Changing a nanobody against a poplar pentatricopeptide-repeat protein

The target is a protein from Populus trichocarpa, annotated as containing the pentatricopeptide-repeat region of PRORP. The sequence used may be one domain of it.

Target sequence: MLERGVKPDNFTFSTIISCARLCNLADKAVEWFEKMPSFGLEPDDVTFSTMIDSYGRAGNVEKALSLYDRARTGEWRLDATPFSTLIRIYKVARNFDGCLNFYEEMKALGVKPNLVIYKILLDDMGRAKRPWQVKKFYQDIIDNGLSPSFVTYAALLHAYGRARYGDDAFKIYREMKEKGFGIECSSL

The site is mostly helical. It includes the target's basic residues R57, R88, K91, K119 and R127, the acidic D123, and the nonpolar F150, V151 and A154.

Starting nanobody: EVQLQASGGGLVQAGGSLRLSCAASGRTLRNYLVAWFRQAPGKEREFVTAIAGVNGRTSYTDSVKGRFTISRDNAKNTVYLEMNSLKPEDTAVYYCATDGTPSDDVYYYEGEYDYWGQGTQVTVSS

Predicted complex (target, then binder):
């Protein structure tokens, strides 16, 4: 609750919104963000990134996309977090080319993809039965110096399995074992 | 693919308890994100709770924190929702859902989930 006679500033709102996100309270982040105009405040880069993610995770696709358009028009710099949410929006719509377009756009903007983004893309390309793209993303992970996690390897195995790329799947399976990841029966 | 069976709903008085079960067949739930959603009459389906697959992290909507507990039994390939201190506002059809690949994250939007069980009715009388 705001004190009487003390106007909150951008730092106050940014702090409250960041705290809400760290506590997985997306609805609270949205609530405080939507109060900003009533105090005459405009979001900064961090707030845009946080709120695109918060709206997307809450399923408010239109507001997430609208905020993205606003951030791009205003030339605000976004980090990788909102891009993972934007890619998930297109994943839900089963618009696999839209997912690839956001991936290429984030790279063009100098935003480095992380393992979260690659997991989403691997899942998408597996569903699209595009094993050549799965292979390219695996190479991109390695070329970017990222260390695949268990979740990354599981996504690769599922994607290759859906595409019936048995040789590539076996190579991934062997690599998982060499790196000490357990292989679960039936889960992969 | 995976098939989910939600069960354990019923009629209970306010302050009472219920345990819902989401049993899976065709695929293990081990390492997969599983969530419970609910839909009250005339309302949109809403997120209740989830358990991440790989790291086992849980998340709860604010209205159920401290009252509901999600857990996983890999031996029975089942996810449970323990509901305590039930309120009339908890009256809804409860659905369980899971994603298509192993995950270490929690998603709050129903569109993120690939597989859904049929609902089980929970009715809390005052």
């Amino acid at each position: 609750m705001l004190e009487r006679g003390v106007k909150p500033d951008n730092f106050t709102f940014s702090t409250i919104i960041s705290c809400a996100r760290l506590c997985n309270l997306a609805d609270k982040a949205v609530e405080w963000f939507e109060k900003m105009p009533s105090f005459g405040l405009e979001p900064d880069d961090v707030t845009f990134s946080t709120m695109i993610d918060s709206y997307g995770r809450a399923g408010n696709v239109e507001k997430a996309l609208s905020l993205y358009d606003r951030a791009r028009t205003g030339e605000w710099r976004l980090d990788a977090t909102p891009f993972s949410t934007l890619i998930r929006i297109y994943k839900v719509a089963r618009n696999f080319d839209g997912c690839l377009n956001f991936y290429e756009e984030m790279k063009a903007l100098g935003v480095k993809p992380n393992l979260v983004i690659y997991k989403i893309l691997l899942d998408d390309m597996g569903r699209a039965k595009r094993p050549w793209q799965v292979k390219k993303f695996y190479q991109d992970i390695i070329d970017n110096g990222l260390s695949p996690s268990f979740v990354t390897y599981a996504a690769l195995l599922h994607a290759y399995g859906r595409a019936r790329y048995g040789d590539d799947a076996f190579k991934i399976y062997r690599e998982m074992k060499e790196k000490g990841f357990g292989i679960e029966c039936s889960s992969l | 693919e995976v098939q989910l069976q939600a069960s354990g709903g019923g009629l209970v008085q306010a302050g009472g308890s219920l345990r819902l079960s989401c049993a899976a067949s065709g695929r293990t739930l081990r390492n997969y994100l599983v969530a419970w959603f609910r839909q009250a009459p005339g309302k949109e389906r809403e997120f209740v709770t989830a358990i991440a697959g790989v790291n086992g992290r849980t998340s709860y909507t604010d209205s159920v924190k401290g009252r509901f507990t999600i857990s996983r039994d890999n031996a029975k390939n089942t996810v449970y929702l323990e509901m305590n201190s039930l309120k009339p506002e908890d009256t809804a059809v409860y659905y369980c859902a899971t994603d298509g690949t192993p995950s270490d994250d929690v998603y709050y939007y129903e569109g993120e989930y690939d597989y859904w069980g049929q609902g089980t009715q929970v009715t809390v009388s005052s």

Numbering is sequential along each chain, not by an antibody scheme. All structures and binding outcomes here are computer predictions, not measurements. Each mutant is made from and compared with the parent, the best design so far, and its changes are kept only if it becomes the new parent. In the starting nanobody, CDR3 makes most of the contacts, joined mainly by CDR1 and CDR2.

What happens with T28Y and R30L in CDR1, plus D105N and Y108F in CDR3?

Result: Binding is predicted to weaken greatly, and the mutant cannot be placed reliably. In the parent, R30 forms a salt bridge with target E184 and D105 with target R57, while T28 rests against target S186 and S187. Removing those charges may be costly, but no change is isolated.

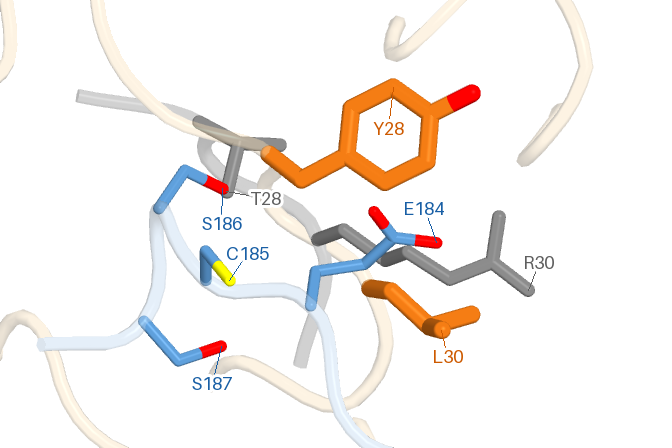
T28Y and R30L near target E184, S186 and S187, with old side chains gray, new ones orange and target residues blue. The close-ups each come from a single predicted structure, whose polar contacts are dashed; the text follows the consensus of the predictions, so the two can differ.

What does D104N do in CDR3?

Result: It is expected to hurt. D104 lies against target V151, whereas asparagine only grazes it. The side chains are similar in size, so the lost negative charge may matter near this basic site, although D104 has no salt bridge.

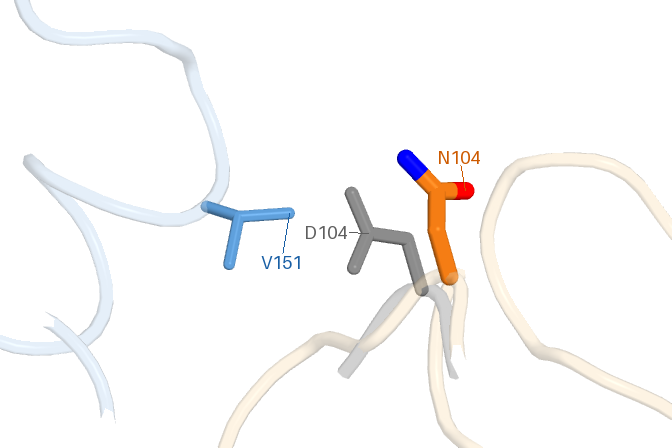
D104N beside target V151.

How do the CDR3 changes V106M, Y107W, Y108F and Y109L fare?

Result: The predicted effect is neutral. M106 preserves the hydrogen bond to target R57, which uses the binder's backbone. W107 and F108 settle against that arginine, while L109 keeps contact with target G59 but loses A58 and a backbone hydrogen bond to R57. Gains and losses may cancel.

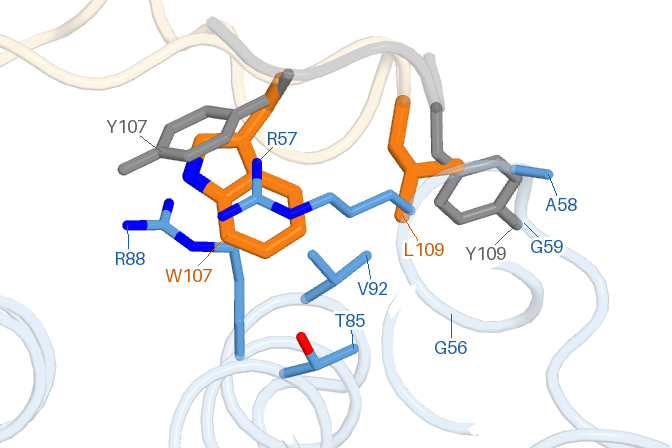
Y109L and Y107W with target R57, A58, G59 and R88.

What follows from Y108D?

Result: Predicted binding is about the same. Tyrosine only brushes target N24 and R57, and aspartate only brushes R57 and A58, so this position seems peripheral. The binder's Y107 gains contact with target R57 without evident benefit.

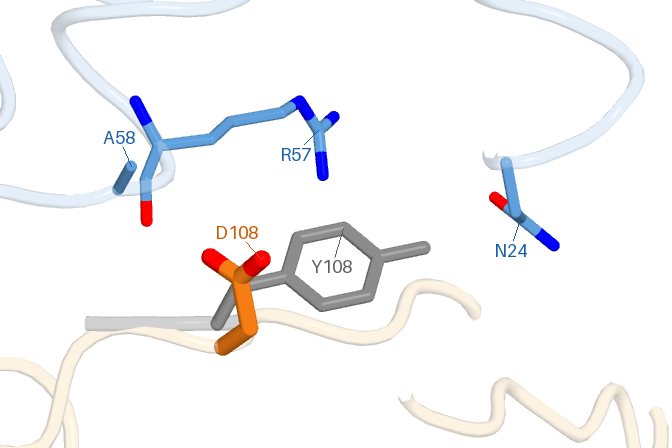
Y108D near target N24, R57 and A58.

What do D105E and Y107E do together?

Result: They are predicted to weaken binding. Both glutamates form salt bridges with target R88, but D105's bridge to target R57 and the ring of Y107 are gone. The binder's Y32 and T101 also lose hydrogen bonds to target H158 and D123. New charge pairs apparently need not repay what they displace.

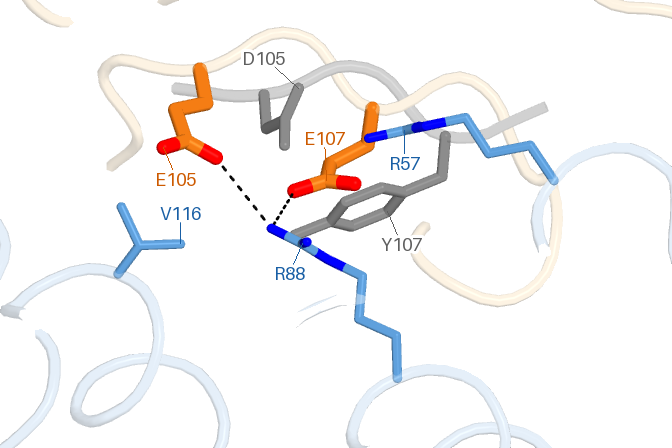
Y107E and D105E with target R57, R88 and V116.

What about R57D in the binder's CDR2, with T101S, P102Y and G111K in CDR3?

Result: The predicted effect is strongly negative, with no dependable binding geometry. In the parent, T101 hydrogen-bonds to target K119 and D123, and P102 fits against target A154 and H158. Tyrosine could crowd that spot, and lysine adds positive charge near a basic surface, but neither is tested alone.

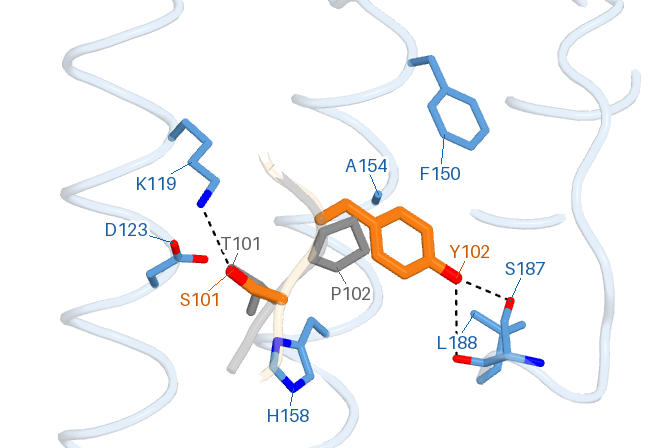
P102Y and T101S with target K119, D123, A154 and H158.

How does the mutant with R30N, V106Y, Y107F and G111I compare?

Result: It is expected to hurt, and the nanobody shifts on the target. Y106 hydrogen-bonds to target D53, and I111 meets target K91, V92 and R127. However, N30 loses the bridge to target E184, F107 has no steady contact, and the binder's V54 leaves target F150. The added bulk may win local contacts at the expense of overall fit.

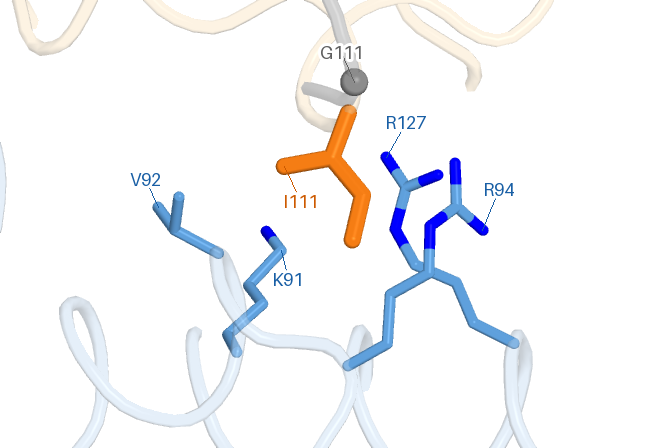
G111I with target K91, V92 and R127, the old binder laid onto the new pose.

What does P102V do in CDR3?

Result: This change is predicted to strengthen binding, and the mutant becomes the parent. Valine keeps the backbone hydrogen bond to target K119 and the contact with A154, while trading H158 for F150 and V151. Its branched, nonpolar side chain plausibly suits this hydrophobic patch better. Elsewhere, the binder's N31 and D99 gain hydrogen bonds to target S187 and R127, and T101 loses its bond to D123.

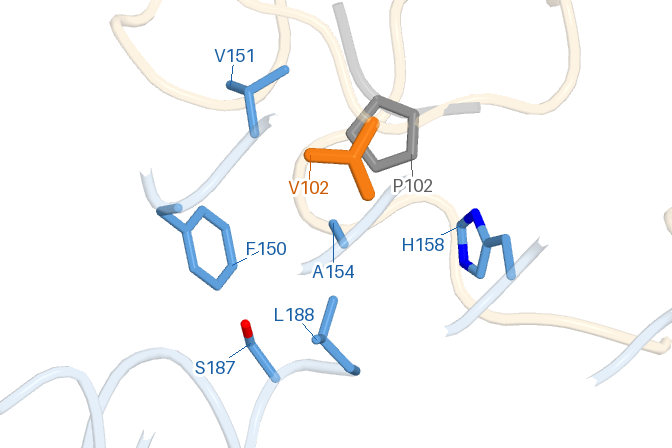
P102V with target F150, V151, A154 and H158.

What happens with Y107F?

Result: Little change in binding is expected. Phenylalanine still lies against target R88 but cannot make tyrosine's hydrogen bond to it. The hydroxyl appears dispensable here.

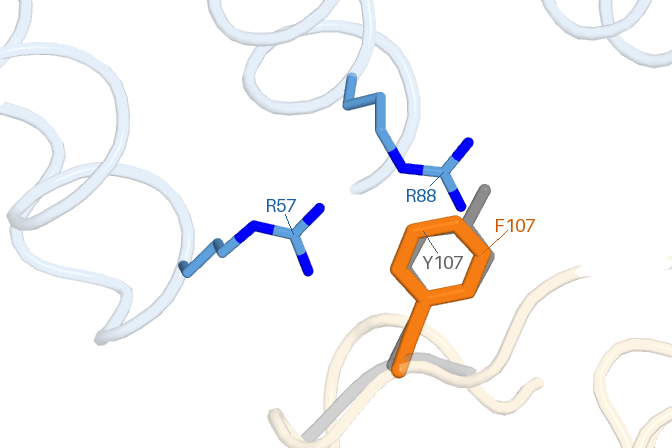
Y107F near target R57 and R88.

What happens with Y107F and Y108E?

Result: The predicted effect is positive, and both changes pass into the new parent. F107 lies against target R57 and R88, while E108 gives up tyrosine's contact with target N24 and finds no steady partner. Since Y107F alone is neutral, the gain points to Y108E or the combination. The contacts do not readily explain it. Longer-range attraction is possible, although Y108D is neutral in the starting design.

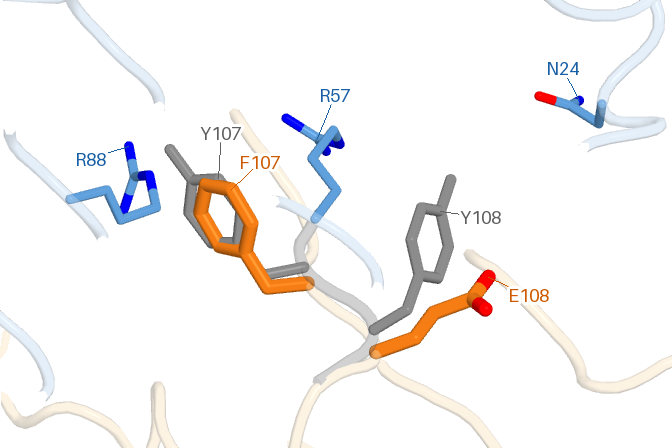
Y107F and Y108E near target N24, R57 and R88.

How do V54S, G100S, T101D and F107D fare together?

Result: They are expected to hurt badly, leaving the binding mode uncertain. V54S removes a nonpolar side chain from target F150 and V151, F107D removes the ring from target R57 and R88, and T101D puts an acid near target D123. Their separate effects are unknown.

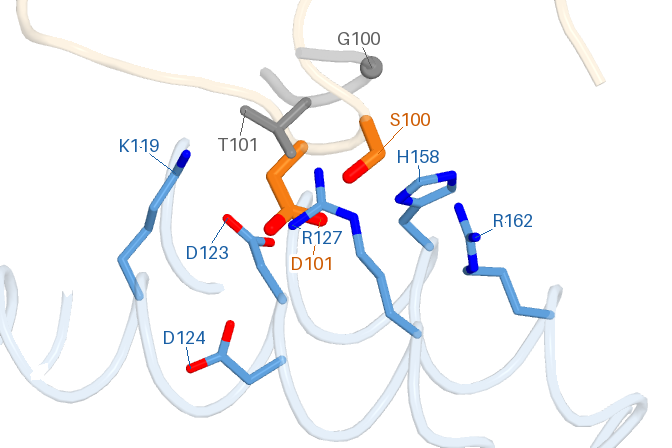
T101D and G100S near target K119, D123 and H158, the mutant laid onto the parent's pose.

What do the CDR3 changes D99G and D104N do?

Result: Predicted binding weakens sharply, and no reliable complex emerges. In the parent, D99's backbone hydrogen-bonds to target R127, and D104 touches target V151. D104N is unfavorable alone in the starting design, and glycine may add to the cost by loosening the loop.

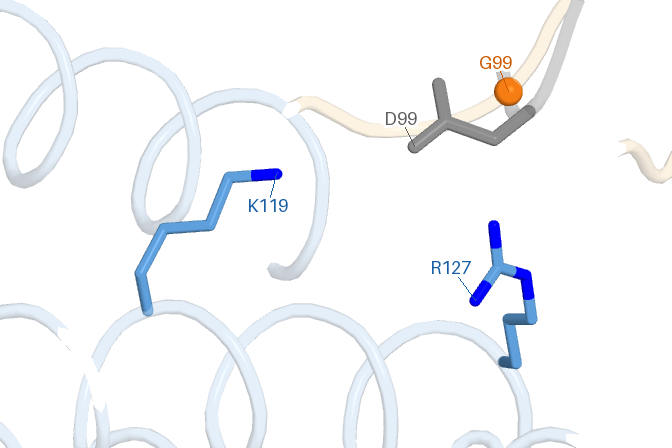
D99G near target K119 and R127, the mutant laid onto the parent's pose.

What follows from V54I and T101A?

Result: The predicted effect is negative and large. I54 still meets target F150 and V151, but A101 loses threonine's hydrogen bond to target K119 and its close fit against D123. That suggests a need for a polar group at 101, though a cost from isoleucine is not excluded.

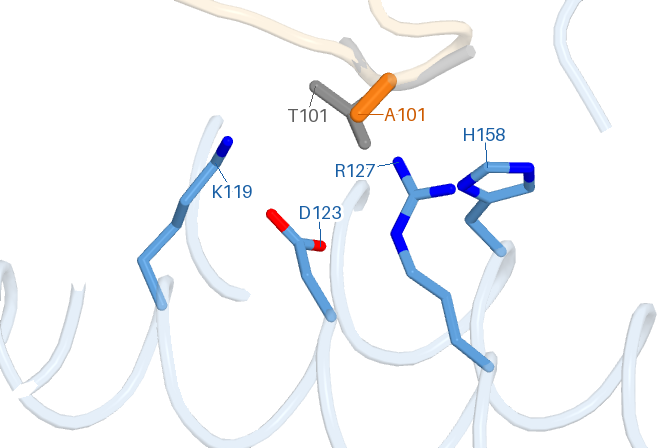
T101A near target K119, D123, R127 and H158.

What about Y32F, V106I, F107D and G111S?

Result: This set is predicted to weaken binding severely, and its placement is unreliable. The parent's Y32 and G111 make only glancing contacts, and V106 bonds to target R57 through its backbone. Losing the ring that meets target R57 and R88 is a plausible cause, but it is not isolated.

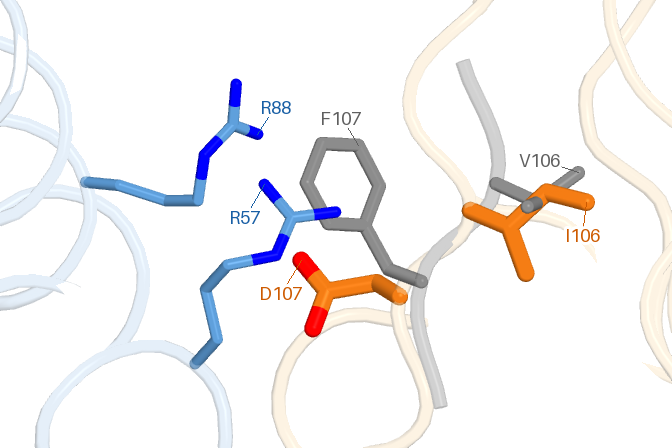
F107D and V106I near target R57 and R88, the mutant laid onto the parent's pose.

How does the mutant with L33A, D99M, T101D and F107Y compare?

Result: It is expected to help, and it becomes the parent. D101 trades the hydrogen bond to target K119 for salt bridges with K91 and R127, despite lying near the like-charged D123. Y107 regains its hydrogen bond to target R88. M99 loses the backbone bond to target R127, position 33 has no steady contact before or after, and the binder's E112 loses its bridge to target K91. The new bridges may drive the gain, but T101D also appears in a much poorer mutant, so the accompanying changes matter.

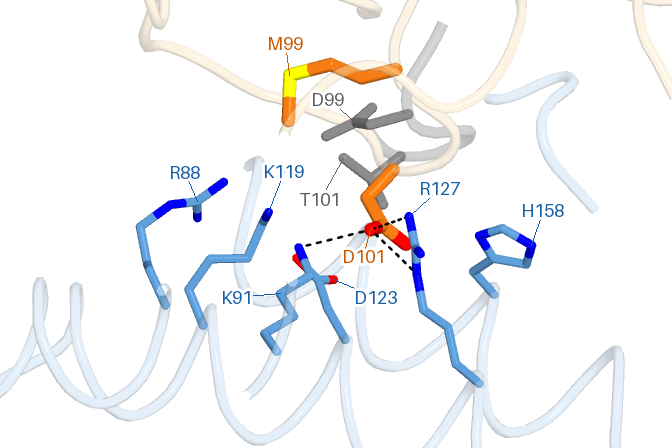
T101D and D99M with target R88, K91, D123 and R127.

What do Y32N and D101Q do together?

Result: A large negative effect is predicted, with no well-defined complex. Neutral glutamine cannot reproduce D101's salt bridges to target K91 and R127. The binder's Y32 has no steady target contact in this parent, though it might support the loops.

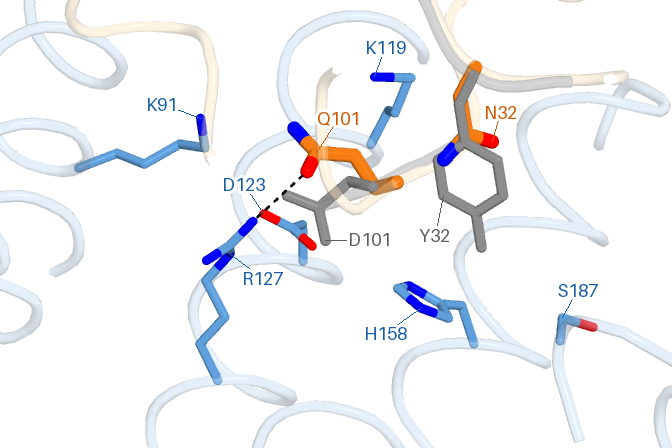
D101Q and Y32N with target K91, D123, R127 and H158.

What happens with Y32F, D101L, Y107V and D114S?

Result: Binding is predicted to be far weaker, and the mutant has no trustworthy position. The changes remove D101's carboxylate, the ring against target R57 and R88, and the acid at 114 that bridges to target R94 and R127. Any of these losses could contribute.

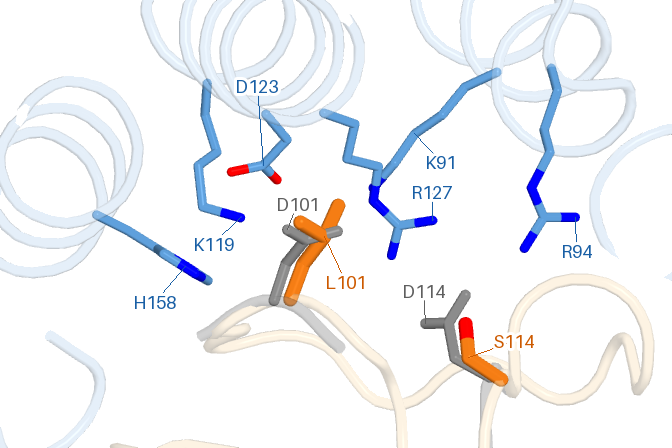
D101L and D114S near target K91, R94 and R127, the mutant laid onto the parent's pose.

How do Y32E, G100P, Y109R and D114E fare?

Result: They are expected to hurt greatly, and the arrangement of the complex is uncertain. Y109R replaces a ring against target A58 and G59 with a positive charge near a basic surface. Proline may constrain CDR3, and the longer E114 may reach target R94 and R127 less well. The cause remains unresolved.

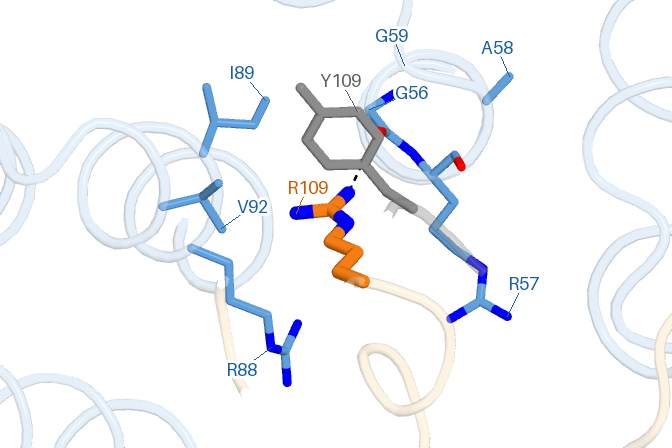
Y109R near target R57, A58, G59 and R88.

The best design overall carries L33A, D99M, T101D, P102V and Y108E, with tyrosine restored at 107. It is predicted to bind far more strongly than the start, and its interface is modelled with confidence.

Final nanobody: EVQLQASGGGLVQAGGSLRLSCAASGRTLRNYAVAWFRQAPGKEREFVTAIAGVNGRTSYTDSVKGRFTISRDNAKNTVYLEMNSLKPEDTAVYYCATMGDVSDDVYEYEGEYDYWGQGTQVTVSS

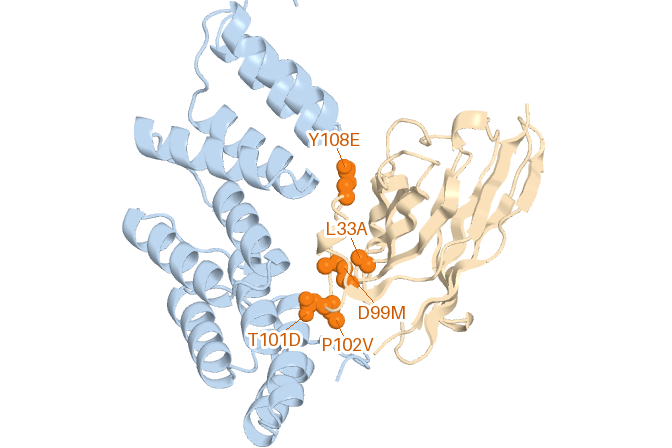
The whole final complex, with the target pale blue, the binder pale orange and side chains that differ from the start as orange spheres.

For this target, the predictions favor a CDR3 with well-placed acids: D101 facing target K91 and R127, D105 facing R57, E112 facing R88, and D114 facing R94 and R127. They also favor keeping D104 beside target V151. Compact nonpolar side chains at binder positions 54 and 102 suit the target's F150, V151 and A154 patch, with valine at 102 the clearest single gain. Position 107 appears to want an aromatic ring against target R57 and R88, with the hydroxyl optional. The binder's backbone at 102 and 106 supplies hydrogen bonds to target K119 and R57, and Y109 covers target A58 and G59.

The predictions disfavor neutralizing the interface acids, replacing the ring at 107 with an acid or a small side chain, and adding bulk that shifts the nanobody. Most of these cautions come from combined changes, so they are less certain than the single-change results at 102 and 104.